Antibody Fv substitutions against ribose 5-phosphate isomerase B

A lysine stands out at this site on ribose 5-phosphate isomerase B from Endomicrobiia. It projects from a helix and brings a positive charge to a surface otherwise formed largely by the end of another helix, a loop with two consecutive glycines, and two flanking glutamates.

Target sequence: MKLAFGTDHAAAGVRNKVKEYFQSGGYEIEDFGFFGNGSCDYPDYAVKVAEAVISKKADRGILICGTGIGMSIAANKIKGIIAAVCWDEDTAKLAACHNGANVLCLGSRTATLSELCQRIKIFLGTPFEERHLQRIRKIEEIEKQQYRK

Starting Fv: VH: EVQLQESGPSLVKPSQTLSLTCSVTGDSITFLQLSWIRKFPGNKLEYMGYIDFKGSTAYHPSLKSRISITRDTSKNQYYLQLNSVTTEDTATYYCASGNGWVWGAGTTVTVSS VL: DIVLTQSPATLSVTPGDSVSLSCRASQSVSNKLHWYQQKSHESPRLLIKYATTLHSGIPSRFSGSGSGTDFTLSINSVETEDFGMYFCQQIKSKISTFGGGTKLEIK

The predicted pose of the binder on its target:
Amino acid sequence: MKLAFGTDHAAAGVRNKVKEYFQSGGYEIEDFGFFGNGSCDYPDYAVKVAEAVISKKADRGILICGTGIGMSIAANKIKGIIAAVCWDEDTAKLAACHNGANVLCLGSRTATLSELCQRIKIFLGTPFEERHLQRIRKIEEIEKQQYRK
Amino acid sequence: EVQLQESGPSLVKPSQTLSLTCSVTGDSITFLQLSWIRKFPGNKLEYMGYIDFKGSTAYHPSLKSRISITRDTSKNQYYLQLNSVTTEDTATYYCASGNGWVWGAGTTVTVSS
Amino acid sequence: DIVLTQSPATLSVTPGDSVSLSCRASQSVSNKLHWYQQKSHESPRLLIKYATTLHSGIPSRFSGSGSGTDFTLSINSVETEDFGMYFCQQIKSKISTFGGGTKLEIK
């Protein structure tokens, strides 16, 4: 499985450990940053991850910032992205099985390395439940109508 | 932190099935991809195949008719079966995380009458 | 199959020498190439991942370079603990392949 990975500066202390954990498990990761010191603008990385998912360069996207909220807002502006914020194992599971998310957004400020890795594992390992497909189609129709204006 | 240990017989007779176990500690295998790799006499490495975190497998084309890789998530173990072995299957067998990130200690299997 | 050709087959050096080991792929593997060390009676150890990235815990005297079809593992100032076999592996294919190996031995 290929993952597109992106973070802002709030995840600087944990991002490399999360990445290496999934690489050691056999996930191929394309890491879009942020790689620097100091602060950055999280939408820049959210867009890169979202575009990698839409272009099929990656199967799923993982975005980490302080709360995950900003990453989700930015990623959802990209046509075809369903980016979900999770804050526990249940919301990581539901993001996959109910909401059909192709991008998971997490907050590093209130989660340990172990919690972040566990939520990502659950997201990646939980299959979509086809009985929810009708709702995904309604989301797609909302998006399609925006482009007809 | 992930640790791998192979176990199984050191001697198998031609035409029999080779069965090996890879025991994993330090993490749950429900989220791991595991590869089986063997080293022949003469230091040649062969990637035999893998089982991914969803339980889907892929195998080397030359082995496809006689190899099976499975797992038991409740035991945190992976299994290799290689049917109809010949002396050409004499090798050291390794399990490894991902494509070779962490390796087990290896187990040497001799195929001989 | 993607064939990886390692050269030389054997490289004899004195501790302190700097060396380079070659791995050539039969077709482009982009950066999807790993390097391993295997000493006698030990398991392979990952040294370099994705052609150029040093794996955690590996001494900085090891480095990797190249992309596409031509890859090099470099050891700056070989130490006595570095003698053994070195393998490259491509991970572009679903079923990966290994090079034939280079033996690094004391002169």

Residues are numbered sequentially along each chain, not by an antibody scheme, and binder residues are labelled VH or VL. All structures here are computed, as is every gain or loss in binding, and none has been checked by experiment.

In the starting model, target Lys121 forms a salt bridge with VH Asp27 and lies against VH Phe31. VH Gln33 and VH Phe53 meet the target's glycine loop, while VH Ser97 and VH Trp101 meet the helix end just before it. VL Lys32 pairs with target Glu28, and VL Lys49 and VL Ser56 both engage target Glu20. Each trial is compared with the baseline, meaning the best design so far.

1. VH Lys54 to Phe changes a CDR-H2 residue that only grazes target Met1. Predicted binding is far weaker, and the starting design remains the baseline. The variant cannot be placed reliably on the target, so its contacts are unknown. One possibility is that this peripheral position suits a flexible, charged side chain better than a hydrophobic ring.

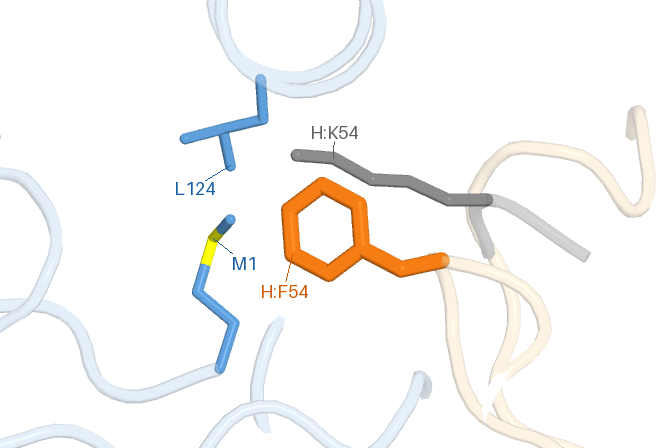
VH Lys54 to Phe near target Met1 and Leu124, with the old side chain in gray, the new one in orange and target residues in blue. These views use one predicted model apiece and draw its polar contacts as dashes; the discussion ignores those that don't recur across predictions.

2. VL Ser56 to Thr adds a methyl group to the CDR-L2 residue that hydrogen bonds to target Glu20. Predicted affinity is essentially unchanged, and serine stays. Threonine makes the same bond, which suggests that the hydroxyl does the work in both cases and the methyl adds little.

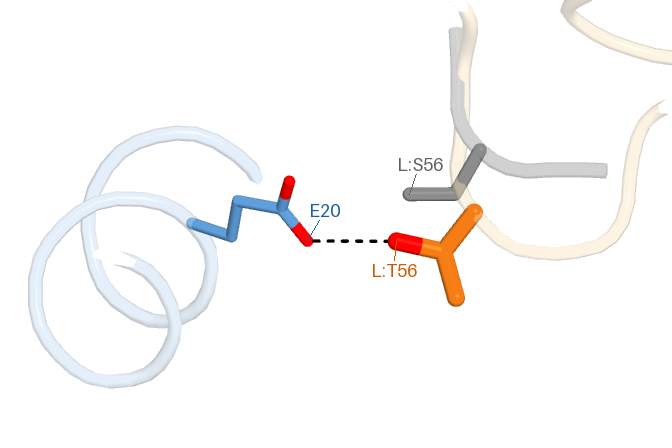
VL Ser56 to Thr beside target Glu20.

3. VH Phe31 to Ile replaces the CDR-H1 ring that rests against target Lys121. The modelled interface deteriorates sharply, and the substitution is dropped. No dependable binding arrangement emerges. A flat aromatic face can lie along the hydrocarbon part of a lysine and also attract its charge, so the likely problem is that isoleucine keeps the hydrophobicity without supplying that face.

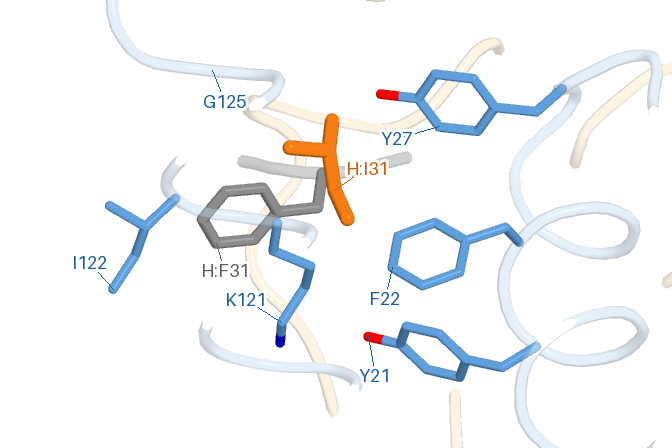
VH Phe31 to Ile among target Tyr21, Phe22, Tyr27, Lys121, Ile122 and Gly125.

4. VH Phe53 to Met alters a CDR-H2 residue in contact with target Met1 and Tyr27. The substitution is predicted to improve binding and enters the baseline. Methionine still lies against target Tyr27 but no longer against Met1. The contacts alone do not explain the gain, though a flexible nonpolar chain may fit beside the loop more easily than a rigid ring.

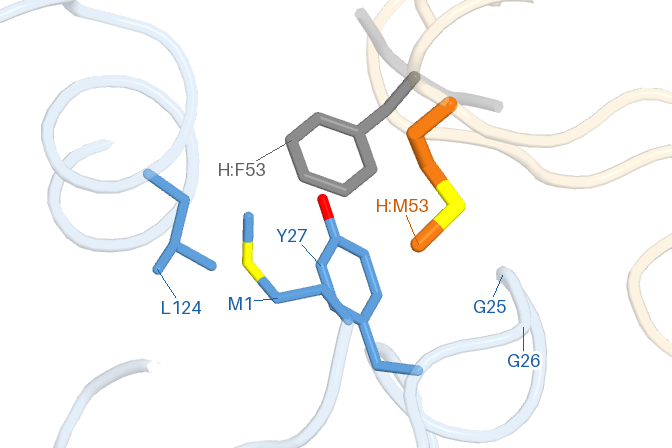
VH Phe53 to Met with target Met1, Gly25, Gly26, Tyr27 and Leu124.

5. VH Leu32 to Asp puts a carboxylate at a CDR-H1 position that has only marginal contact with target Gly25. Predicted affinity decreases greatly, so leucine is kept. The variant's position on the target is too uncertain to assign contacts. Since leucine contributes so little directly, it may instead support the shape of CDR-H1, a nonpolar role that a short charged residue would fill poorly.

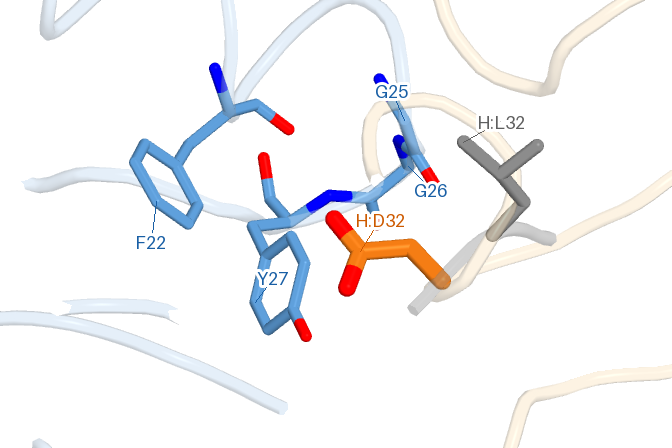
VH Leu32 to Asp, overlaid on the earlier design's pose, near target Phe22, Gly25, Gly26 and Tyr27.

6. VH Trp101 to Tyr exchanges aromatic residues in CDR-H3, where the baseline tryptophan covers target Glu20, Gln23 and Ser24. The variant is neither superior nor inferior by the score, and the baseline stands. Tyrosine retains the contacts with target Gln23 and Ser24 and gives up the one with Glu20. A single ring appears sufficient to cover this end of the helix.

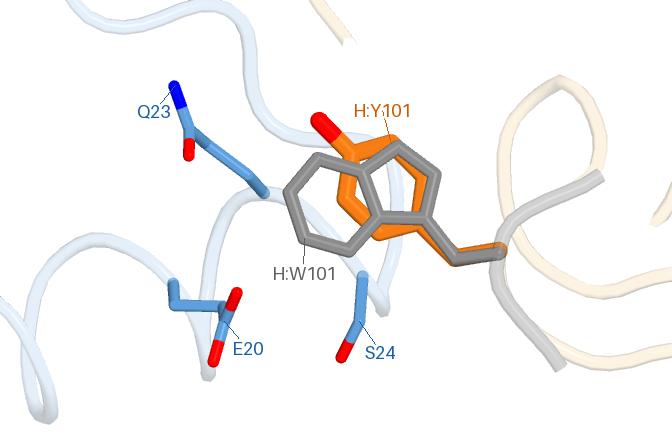
VH Trp101 to Tyr next to target Glu20, Gln23 and Ser24.

7. VH Phe31 to Asp places a negative charge where the ring meets target Lys121. This is predicted to impair binding severely and is not carried forward. The model gives no trustworthy complex, and hence no evidence of a new salt bridge. The lysine already has an acidic partner in VH Asp27, and a second one probably cannot make up for the lost ring.

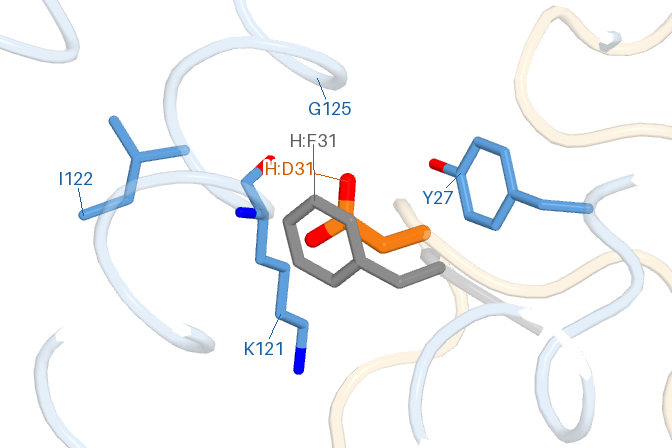
VH Phe31 to Asp with target Tyr27, Lys121, Ile122 and Gly125.

8. VL Ser56 to Asn swaps the hydroxyl that bonds to target Glu20 for an amide. Predicted binding is stronger, and VL Asn56 joins VH Met53 in the baseline. Asparagine keeps a hydrogen bond to the same glutamate. Elsewhere, VH Met53 gains contact with target Gly26, while VH Ser97 loses its hydrogen bond to the backbone of target Ser24. The amide reaches farther than the hydroxyl of serine or threonine, which may let the Fv settle a little differently while still holding the glutamate.

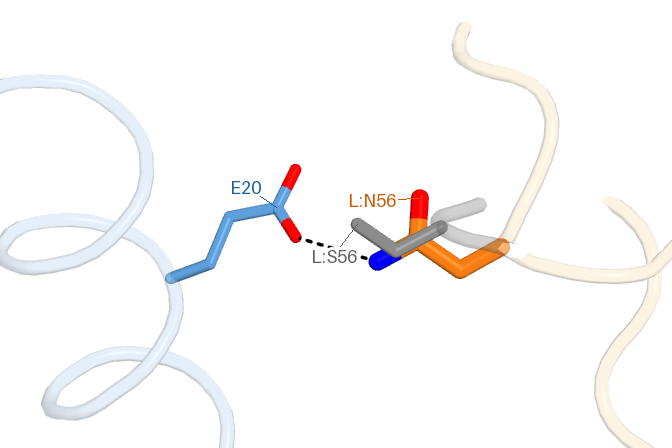
VL Ser56 to Asn beside target Glu20.

9. VH Asp27 to Glu lengthens the CDR-H1 acid that hydrogen bonds to target Tyr21 and pairs with target Lys121. The result is inferior by the score, and aspartate remains. Glutamate makes both interactions, so the contacts do not account for the difference. Its extra methylene may simply make the same geometry more costly to hold.

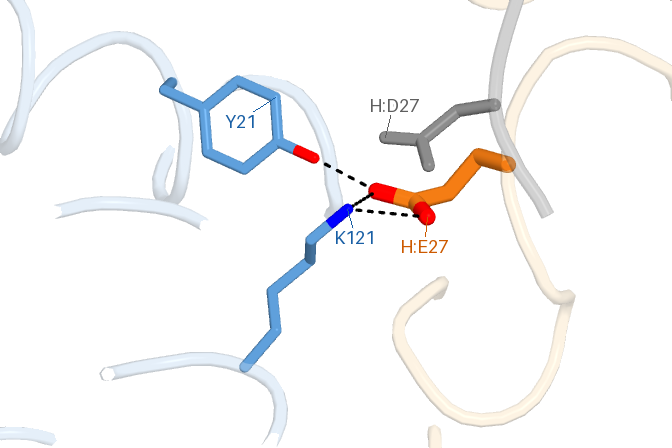
VH Asp27 to Glu with target Tyr21 and Lys121.

10. VH Phe31 to Leu sets a branched aliphatic side chain in place of the ring on target Lys121. Predicted affinity decreases by a wide margin, leaving the baseline as it is. Leucine does contact the lysine, and its backbone forms a hydrogen bond to target Tyr27. Touching the lysine is apparently not enough, which again points to the aromatic face as the useful feature.

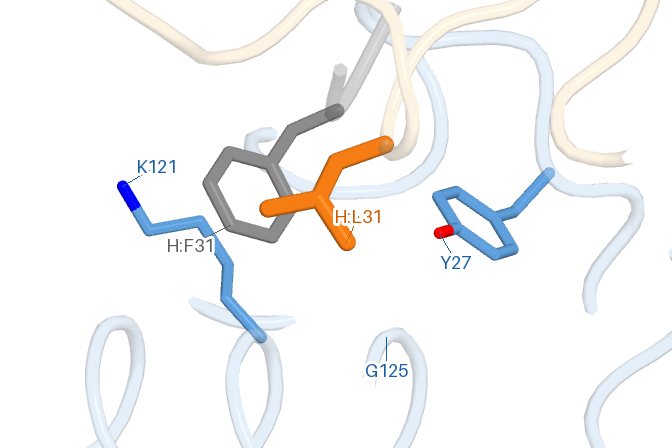
VH Phe31 to Leu near target Tyr27, Lys121 and Gly125.

11. VH Gly98 to Ser adds a side chain where CDR-H3 skims target Gln23, Ser24, Gly25 and Gly26. The modelled interface deteriorates, and glycine is retained. Serine nevertheless hydrogen bonds to the backbone of target Gln23 and Gly26 and sits against Ser24 and Gly25. These added contacts do not explain the loss. They may come at the price of crowding, or of straining a loop conformation that glycine adopts easily.

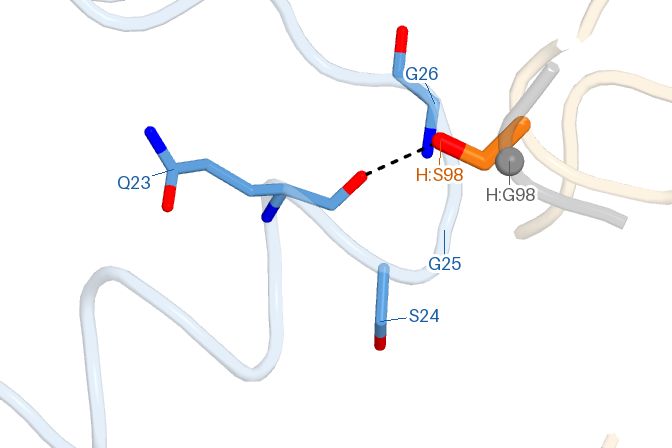
VH Gly98 to Ser facing target Gln23, Ser24, Gly25 and Gly26.

12. VL Tyr50 to Leu changes a CDR-L2 residue that lightly brushes target Gln23. Predicted binding is much weaker, so tyrosine stays. Leucine makes the same faint contact, which leaves the size of the effect unexplained. The ring might help position nearby residues such as VL Lys49, the salt-bridge partner of target Glu20.

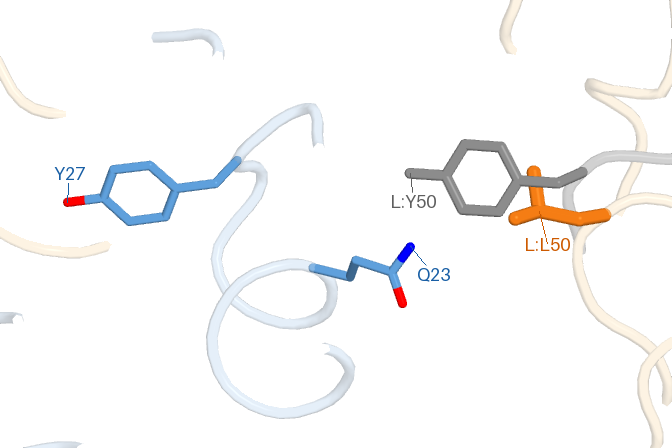
VL Tyr50 to Leu near target Gln23 and Tyr27.

13. VH Gln33 to Lys introduces a positive charge at a CDR-H1 residue whose backbone hydrogen bonds to the backbone of target Gly25. Predicted affinity increases, and the variant becomes the baseline. The backbone bond persists, and no new side-chain contact appears to explain the gain. Longer-range attraction to the target's glutamates is one possible contribution.

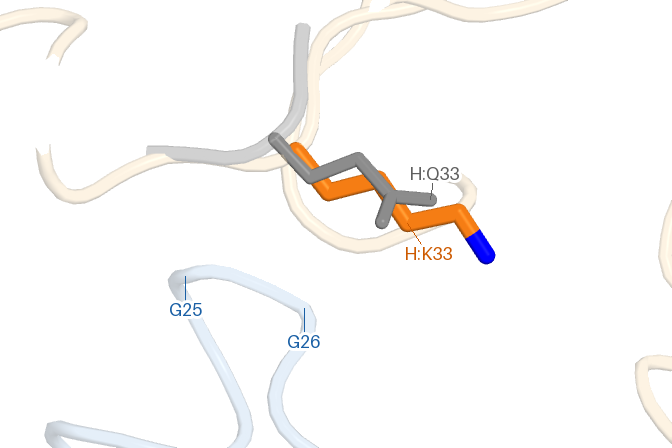
VH Gln33 to Lys beside target Gly25 and Gly26.

14. VH Phe31 to Leu is now made on the baseline that carries VH Lys33, with the ring still resting on target Lys121. The substitution is predicted to impair binding, though less heavily than in trial 10, and phenylalanine is kept. Leucine again contacts the target lysine and bonds through its backbone to target Tyr27. The changed background may soften the penalty, but the preference for the ring holds in both settings.

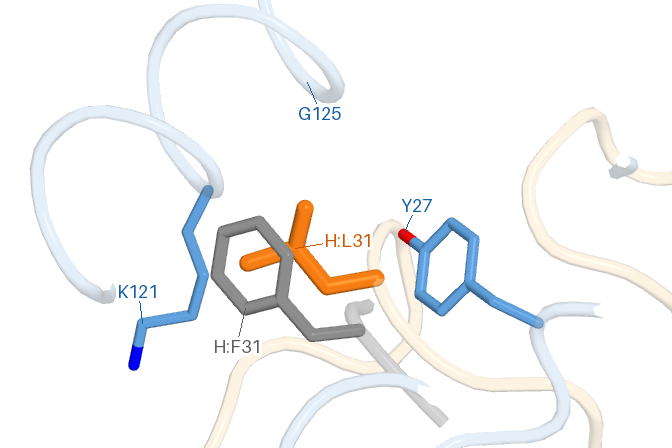
VH Phe31 to Leu with target Tyr27, Lys121 and Gly125.

The best design overall combines VH Phe53 to Met, VL Ser56 to Asn and VH Gln33 to Lys. Its predicted binding is far stronger than that of the starting Fv, and its interface is modelled with confidence.

Final Fv: VH: EVQLQESGPSLVKPSQTLSLTCSVTGDSITFLKLSWIRKFPGNKLEYMGYIDMKGSTAYHPSLKSRISITRDTSKNQYYLQLNSVTTEDTATYYCASGNGWVWGAGTTVTVSS VL: DIVLTQSPATLSVTPGDSVSLSCRASQSVSNKLHWYQQKSHESPRLLIKYATTLHNGIPSRFSGSGSGTDFTLSINSVETEDFGMYFCQQIKSKISTFGGGTKLEIK

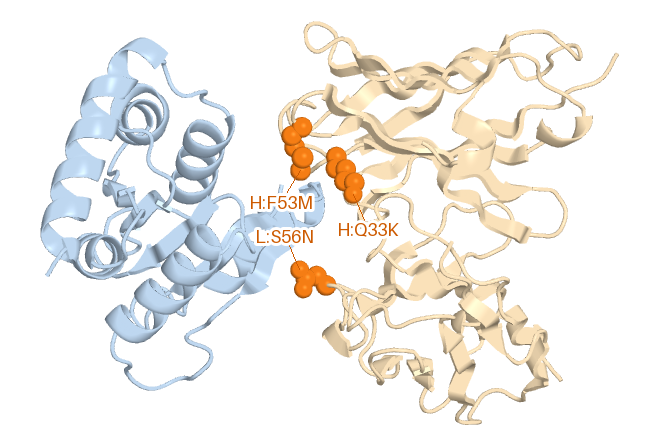
The whole final complex, with the target in pale blue, the binder in pale orange and the side chains that differ from the start as orange spheres.

At target Lys121, the predictions favor a short acid together with an aromatic ring. VH Asp27 supplies the salt bridge and also bonds to target Tyr21, while VH Phe31 supplies a surface that isoleucine, leucine and aspartate do not replace. Along the glycine loop, they favor flexible, nonpolar VH Met53 against target Gly26 and Tyr27, lysine at VH position 33 with its backbone bonded to target Gly25, and glycine at VH position 98.

At the helix end, the favored side chains are aromatic. Tryptophan and tyrosine serve about equally at VH position 101 over target Gln23 and Ser24, and VL Tyr50 lies against Gln23 in the final model. The target's glutamates take positive charges and hydrogen-bond donors: VL Lys32 pairs with Glu28 and VL Lys49 with Glu20, although neither lysine is varied here, and asparagine is preferred to serine or threonine at VL position 56.

The predictions argue against removing the rings of VH Phe31 or VL Tyr50, lengthening VH Asp27, or adding a side chain to VH Gly98. They also disfavor an acid in place of VH Leu32 and a hydrophobic ring in place of VH Lys54. On this surface, a residue with little direct contact can matter greatly to predicted binding, and an added hydrogen bond is no assurance of a gain.